# Fitting a minibinder to a GIY-YIG nuclease

The surface this binder covers is a patchwork of loops, helices and strands, where a tryptophan and neighbouring histidines lie between a group of basic side chains and a glycine-serine loop with an aspartate beside it. It belongs to a GIY-YIG nuclease family protein from Thermoplasmata.

Target sequence: MRKGTYALLVELKKDEEIEVGKLGILSFKKGYYTYIGSAMGGLDGRIRRHLRKNKKKHWHIDYLLEKGEIIKVLFIEEKKECGIASLLKDEFYGIAGFGSSDCKCKTHLFYSRGAKAILDKLRSSGMKNYEAVSH

Starting design, an 86-residue helical minibinder: NEERDEIVKEIFSLMERLDRALDNEEGAEERLEKYGTEILYLSKKYLPKKEAEEFIEYFNKAIESYLKGNGKEMDENIFKAADVLS

Co-folded model of the target and the binder:
């Protein structure tokens, strides 16, 4: 029902090497990874799929989620996927090619050593906590 | 085999890119034709016939749902199509 842009904050508790579909094997440092996506079919359905633990892997993010844990989900009911990715690019390290971009941004995944700075940035851009996240 | 696995990875990348393009209404129909044509071409040419037919059935349902404005049904069928290849 709700449509818009979402952000998944994913924690990797240790360094990992992960095969990410066509991108091949990528090295991920311990820390936090923020994935920016959009949901034409509705935010709730797409986010619920990301939160499922037993699913087949299709999107790049699915491979990361085998090793990482979603610890926070944010959203905004606006078409801001590439705009938010562009804002994060200015401050955070982007994982090149991640997410199969269809816009000028070159990635939909951003690394940060700590969670606070990137959460502050997302919230200042208008994103809100998504309350359906369960532990 | 390895050739099939590489084609599936390419199809998934195109489907992920299509998904992002359809969320961006301007130019979405042009990008649907572009990415959809390539997805169908790779499926028909490189996948086993039964697998390709099952994939294409769900993929076409997803596209029909998008054109009717039913984003939820589109999402359901996109992931069903991808599940066929996984």
């Amino acid at each position: 029902m709700r449509k818009g842009t979402y952000a998944l904050l994913v924690e990797l508790k240790k360094d990992e090497e992960i095969e990410v579909g066509k991108l091949g094997i990528l090295s991920f440092k311990k820390g936090y990874y923020t994935y920016i996506g959009s949901a034409m079919g509705g935010l709730d359905g797409r986010i619920r799929r990301h939160l499922r633990k037993n699913k087949k892997k299709h999107w790049h993010i699915d491979y990361l989620l085998e090793k990482g844990e979603i610890i926070k989900v944010l959203f905004i009911e606006e078409k801001k996927e590439c705009g938010i990715a562009s804002l994060l690019k200015d401050e955070f390290y982007g994982i090149a090619g991640f997410g199969s971009s269809d816009c000028k941004c070159k990635t939909h995944l951003f690394y940060s050593r700590g969670a606070k700075a990137i959460l502050d940035k997302l919230r200042s851009s208008g994103m809100k906590n998504y309350e359906a996240v369960s532990h | 085999n390895e050739e099939r696995d590489e084609i599936v990875k390419e199809i998934f990348s195109l489907m992920e890119r299509l998904d992002r393009a359809l969320d961006n209404e301007e130019g979405a129909e042009e990008r649907l034709e572009k990415y959809g044509t390539e997805i169908l071409y790779l499926s028909k040419k490189y996948l086993p016939k039964k697998e390709a037919e099952e994939f294409i059935e769900y993929f076409n349902k997803a596209i029909e749902s998008y054109l009717k404005g039913n984003g939820k049904e589109m999402d359901e069928n996109i992931f069903k199509a991808a599940d066929v290849l996984s």

All structures and binding outcomes here are a model's predictions, not measurements. Each trial edits the best binder so far, called the incumbent, and is compared with it. Edits carry forward only when the variant becomes the incumbent.

## Helix 1 and the target's glycine-serine loop

Trial 1. What do R17E and D19S do in the binder's first helix?

Prediction: The variant ranks about the same, so the starting design stays. Like Arg17, Glu17 hydrogen bonds to the backbone of target Ser101. It adds bonds along that loop but brings a like charge near target Asp102. Ser19 gives up Asp19's salt bridge to target Arg46. Gains and losses may cancel.

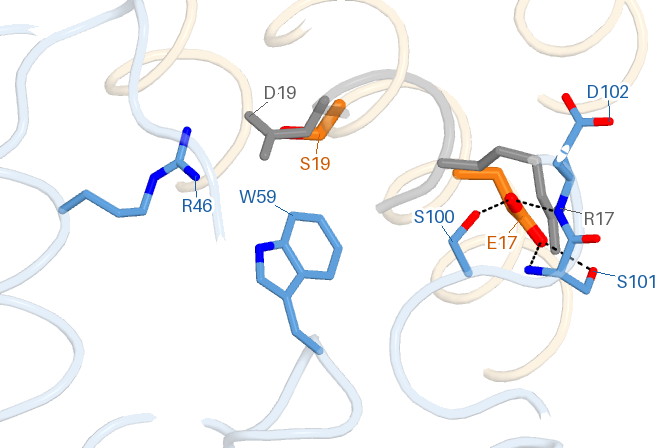
R17E and D19S, with old side chains gray, new ones orange, and target Arg46, Trp59, Ser100, Ser101 and Asp102 blue. Throughout, dashed lines are the polar contacts of just the one model drawn; the description keeps to bonds found in a majority of the models.

Trial 2. How does S13D in helix 1 fare with M74V in helix 4?

Prediction: Predicted affinity rises, and this variant becomes the incumbent. Ser13 only grazes the target, whereas Asp13 rests against target Lys22 and hydrogen bonds to Ser100. Val74 loses the methionine's contact with target Met40. A carboxylate between a lysine and a hydroxyl plausibly helps, although neither edit is tested alone.

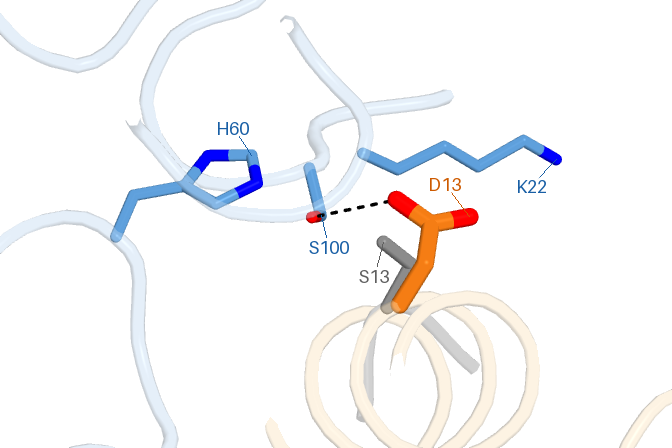
S13D beside target Lys22, His60 and Ser100.

Trial 3. What follows from K9H, F12P, E16I and G71E?

Prediction: The design is far less likely to bind, by the model, which cannot place it reliably. In the incumbent, Lys9 pairs with target Glu19, Phe12 leans on target His58, and Glu16 hydrogen bonds to the backbone of target His60. Gly71 hardly participates. Proline may distort helix 1, and isoleucine's side chain cannot hydrogen bond.

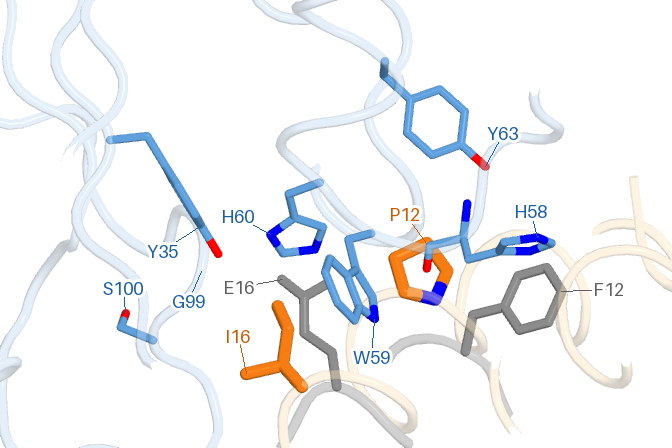
E16I and F12P near target His58, Trp59, His60 and Ser100.

Trial 4. What about E16P and R17L, with R31D and Y35K in helix 2?

Prediction: This variant ranks far worse, and no dependable complex emerges. The incumbent's Arg31 and Tyr35 hold target Asp102 through a salt bridge and a hydrogen bond, so Asp31 could introduce repulsion. Pro16 and Leu17 also remove polar side chains that bond to the target's backbone.

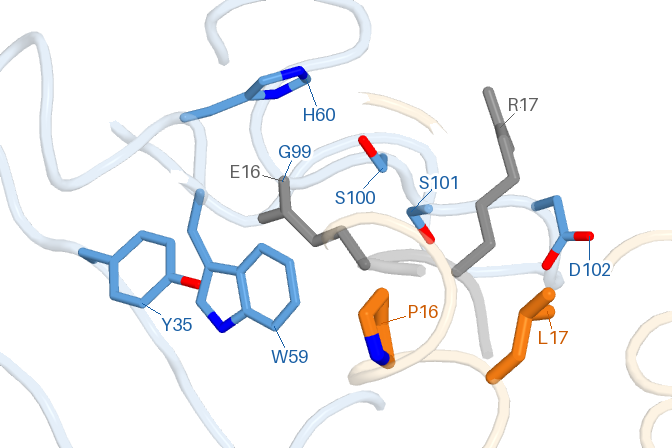
E16P and R17L, laid onto the earlier design's pose, near target Trp59, His60, Ser100 and Ser101.

Trial 5. How does the binder respond to F12R and E25K?

Prediction: It is predicted to bind more weakly. Phe12's ring lies against target His58, which Arg12 only brushes. In the loop after helix 1, Lys25 loses Glu25's salt bridge to target Lys79. Both edits put positive charge near target lysines, a possible shared cost.

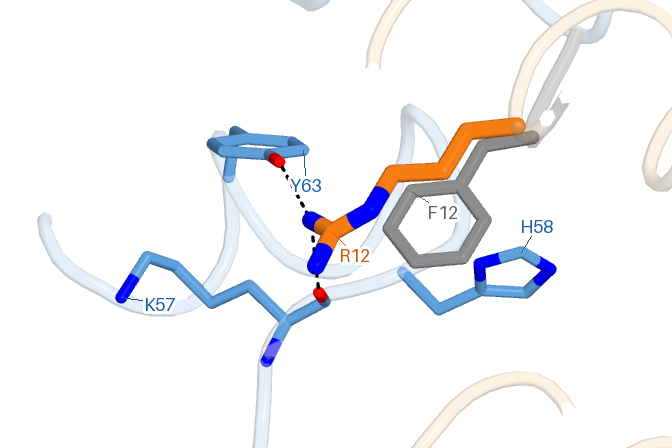
F12R with target Lys57, His58 and Tyr63.

Trial 6. What happens with adjacent lysines, E16K and R17K?

Prediction: Predicted affinity falls sharply, and the binder's placement becomes uncertain. Glu16 and Arg17 bond to the target's backbone at His60 and Ser101, respectively. Lys17 preserves the charge, but Lys16 reverses it and swaps a hydrogen bond acceptor for a donor, making it the likelier cause.

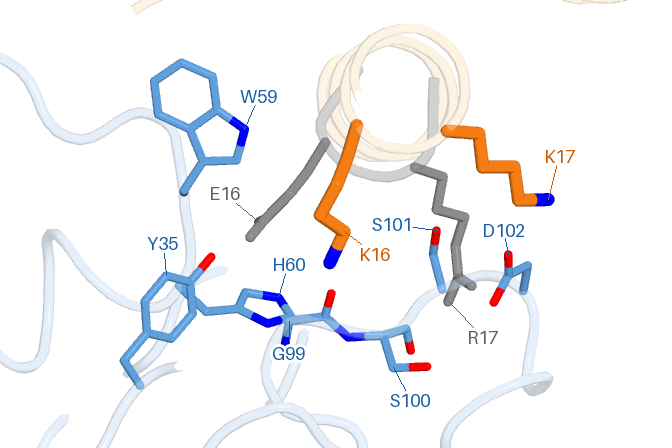
E16K and R17K near target Trp59, His60, Ser100 and Ser101.

## Helix 1 from target Trp59 to Ser38

Trial 7. Where do E16A and D23F leave the design?

Prediction: It ranks worse. Ala16 scarcely reaches target Trp59 and Ser100, and the bond to His60 disappears. Phe23 trades Asp23's hydrogen bond to target Ser38 for contact across Lys3, Gly4, Ser38 and Lys79. That broader contact may fail to repay the lost polar bonds.

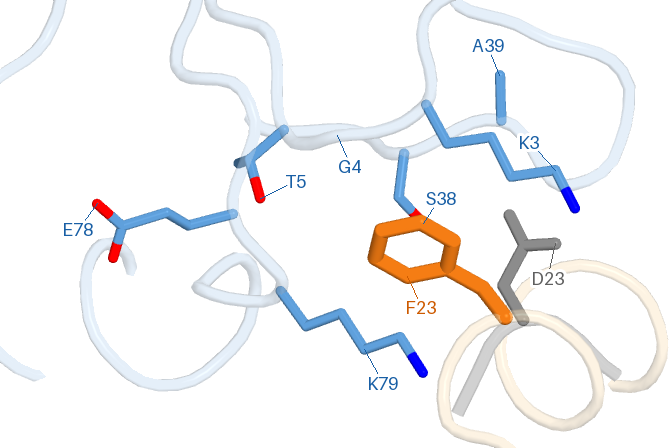
D23F among target Lys3, Gly4, Ser38 and Lys79.

Trial 8. What comes of combining E16V, R20H, D23V and Y35N?

Prediction: Predicted affinity decreases greatly, with no trustworthy arrangement of the complex. The incumbent's Arg20 forms a salt bridge with target Glu81 and hydrogen bonds to target Tyr35, His108 and the Gly99 backbone. Histidine is probably too short to span that network. The other edits replace the binder's hydrogen bond partners for target His60, Ser38 and Asp102.

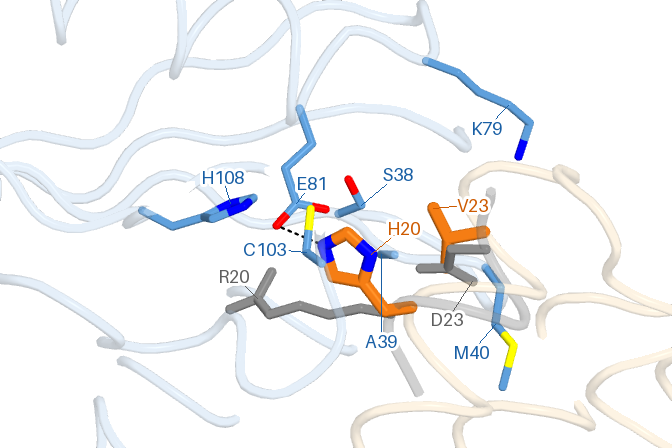
R20H and D23V near target Ser38, Met40, Glu81 and His108.

Trial 9. What is the effect of E16H with K72H?

Prediction: The variant ranks far worse. His16 still lies against target Trp59, Gly99 and Ser100, but bonds to the backbone of Gly99 instead of His60. Nearby, binder Arg20 loses its bond to target His108. His72 keeps the lysine's contact with target Met1, so the changes around binder position 16 are the more plausible explanation.

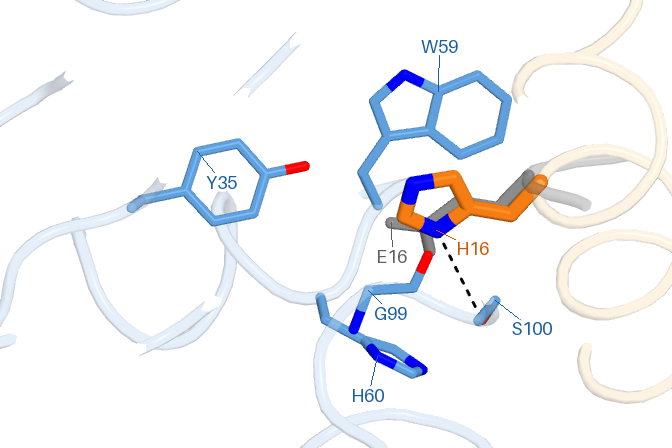
E16H with target Trp59, His60, Gly99 and Ser100.

## Around target Arg46 and Trp59

Trial 10. How do D75H and A82S play out in helix 4?

Prediction: By the model, binding becomes less likely. His75 touches and hydrogen bonds to target Arg46, but Asp75's salt bridge is gone, as is binder Phe79's contact with that arginine. Ser82 meets target His58 just as alanine does. A mostly neutral histidine may be a poorer partner for arginine than an acid.

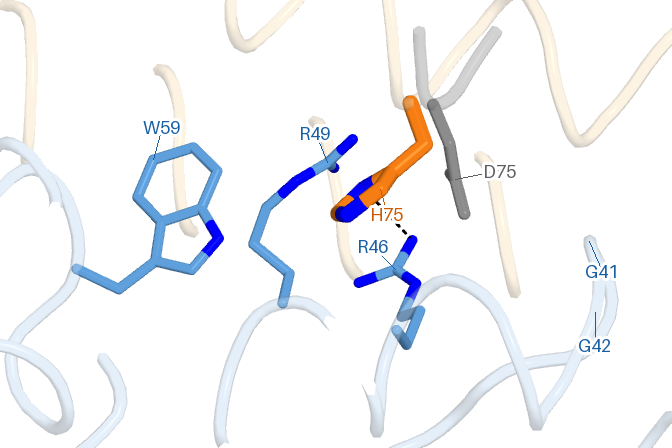
D75H near target Arg46, Arg49 and Trp59.

Trial 11. What do D23Q and E29L bring?

Prediction: The design is predicted to bind more tightly, and both edits enter the incumbent. Asp23 hydrogen bonds to target Ser38, whereas Gln23 bonds to the backbone of target Met40 and lies against Ser38 and Arg46. The longer, neutral amide may suit that spacing. Position 29 in helix 2 makes no lasting target contact either way, though leucine could affect the fold.

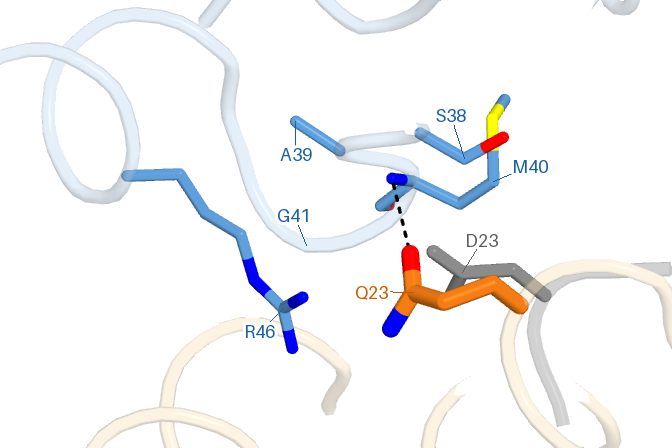
D23Q beside target Ser38, Met40 and Arg46.

Trial 12. How does a variant with E16K, R20M, D75E and F79L compare?

Prediction: It ranks far worse, and the model settles on no clear placement. Lys16 repeats the charge reversal, while Met20 cannot reproduce arginine's salt bridge to target Glu81. Glu75 lengthens the acid facing target Arg46, and Leu79 removes a ring touching target Arg46, Arg49 and Trp59. Their separate costs are unknown.

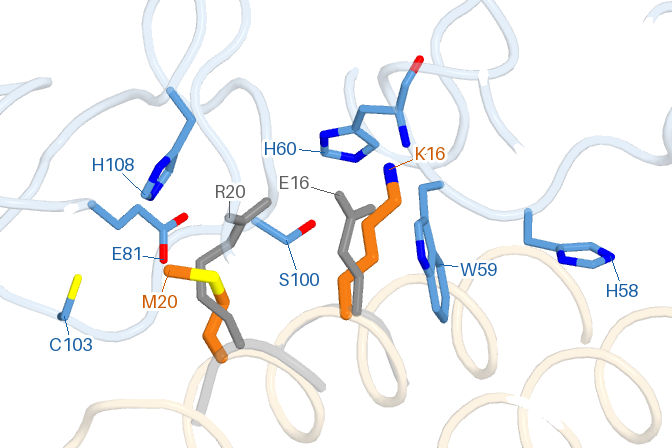
R20M and E16K, laid onto the earlier design's pose, near target Trp59, His60, Glu81 and His108.

Trial 13. What if helix 1 takes D13S, M15L, E16N and D19S?

Prediction: Predicted affinity falls steeply, leaving no reliable view of the new contacts. The edits remove acids that engage target Ser100, His60 and Arg46, and replace Met15 against target Trp59. D19S is tolerated alongside R17E in trial 1, which points toward the other edits or a cumulative loss.

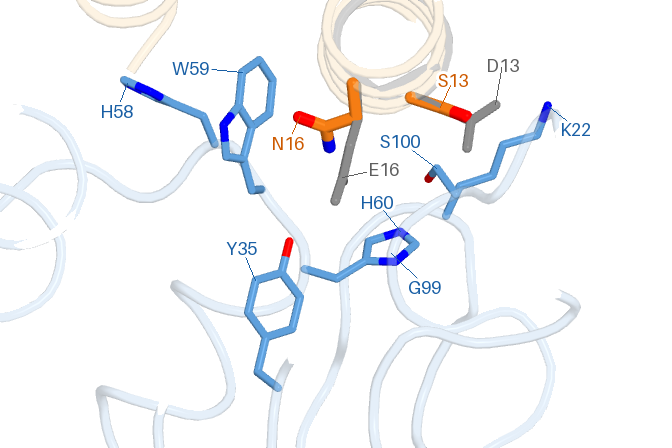
E16N and D13S, laid onto the earlier design's pose, near target Lys22, His60 and Ser100.

Trial 14. What results from F12L, D19S, D75S and I78V?

Prediction: The model finds binding far less likely and offers no convincing complex. Binder Asp19 and Asp75 both form salt bridges with target Arg46, so replacing them together may leave its charge uncompensated. Leu12 and Val78 also shrink side chains resting on target His58 and Trp59.

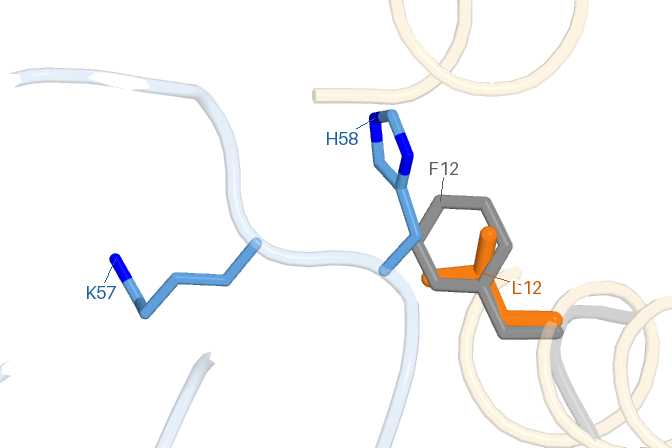
F12L, laid onto the earlier design's pose, beside target Lys57 and His58.

Trial 15. What results from F12L, E33K, K49E and F79E?

Prediction: Predicted affinity increases, and the incumbent takes all four edits. Glu79 exchanges the phenyl ring's contacts with target Arg46 and Trp59 for a salt bridge to Arg49, a plausible gain on this basic patch. Leu12 only skims target His58, where Phe12 sits snugly. Binder positions 33 and 49 stay clear of the target, but indirect contributions remain possible.

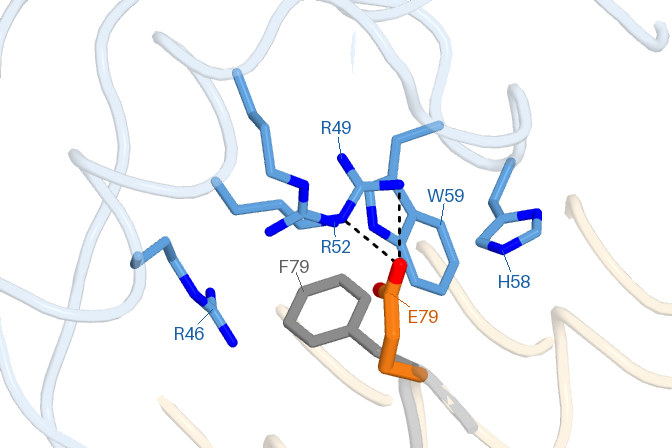
F79E among target Arg46, Arg49, Arg52 and Trp59.

## The target backbone at His60 and Ser101

Trial 16. What does shortening two acids, E16D and E79D, do?

Prediction: The design is predicted to bind far more weakly. Asp79 keeps the salt bridge to target Arg49. Asp16 still touches target Trp59 and Ser100, but loses contact with Gly99 and the bond to the His60 backbone. Binder Arg17 also releases target Ser101 and pairs with Asp102. Since charge is unchanged, reach at position 16 probably matters.

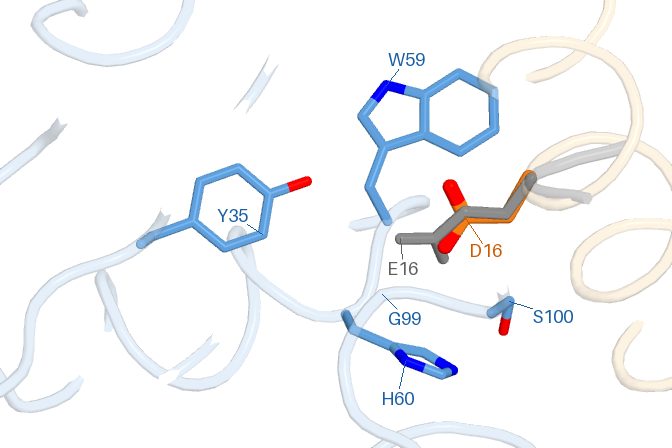
E16D with target Trp59, His60, Gly99 and Ser100.

Trial 17. How do M15G and R17Q affect the design?

Prediction: It ranks far worse. Gln17 stays against target Ser100 but lacks arginine's bond to the Ser101 backbone, and binder Asp13 shifts its hydrogen bond from target Ser100 to His60. Position 15 has only slight contact with target Trp59 before and after. These modest changes do not fully explain the drop, and glycine may also destabilize helix 1.

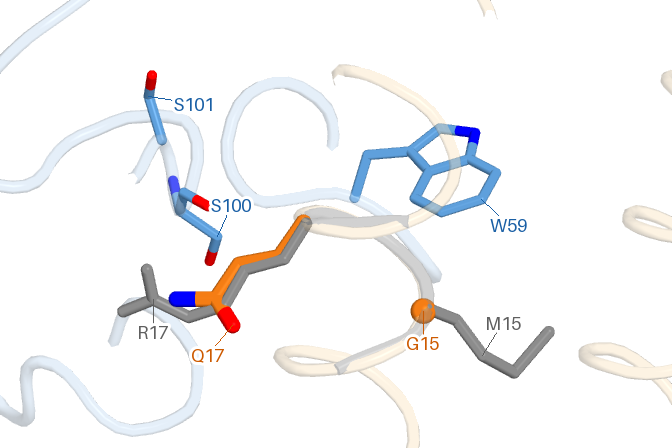
R17Q and M15G near target Trp59, Ser100 and Ser101.

## The interface as a whole

The best design comes from trial 15 and carries F12L, S13D, D23Q, E29L, E33K, K49E, M74V and F79E. It ranks far better than the start, and its interface is predicted with confidence.

Final sequence: NEERDEIVKEILDLMERLDRALQNEEGALERLKKYGTEILYLSKKYLPEKEAEEFIEYFNKAIESYLKGNGKEVDENIEKAADVLS

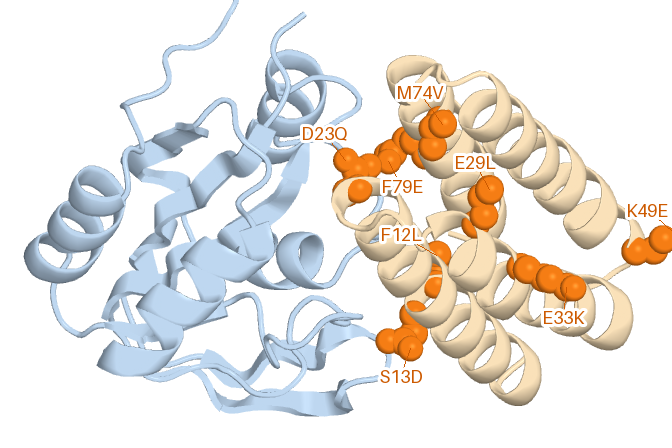
The final complex, with the target pale blue, the binder pale orange and side chains that differ from the start as orange spheres.

What does this target want from a binder? Every trial combines edits, so preferences at single positions are inferences.

On helix 1, the predictions favor glutamate at 16, long enough to lie along target Trp59 and bond to the His60 backbone. Every variant replacing it ranks lower, even with aspartate. They also favor Arg20 reaching target Glu81, Tyr35 and His108, and a side chain at 17 that bonds to the backbone of target Ser101, as arginine and glutamate both do. On either side, Asp13 suits target Lys22 and Ser100, and Gln23 suits target Ser38 and Met40.

Elsewhere, the predictions favor complementary charge: binder acids at 19 and 75 for target Arg46, glutamate at 79 for target Arg49, and binder Arg31, supported by its neighbour Tyr35, for target Asp102. Binder Ile78 and Ala82 supply nonpolar contact with target Trp59 and His58, while position 12 can do without its ring. The changes to avoid, by the model, are proline or glycine within helix 1, added positive charge facing the target's lysines, removal of both acids at target Arg46, and above all replacement of the binder's Glu16.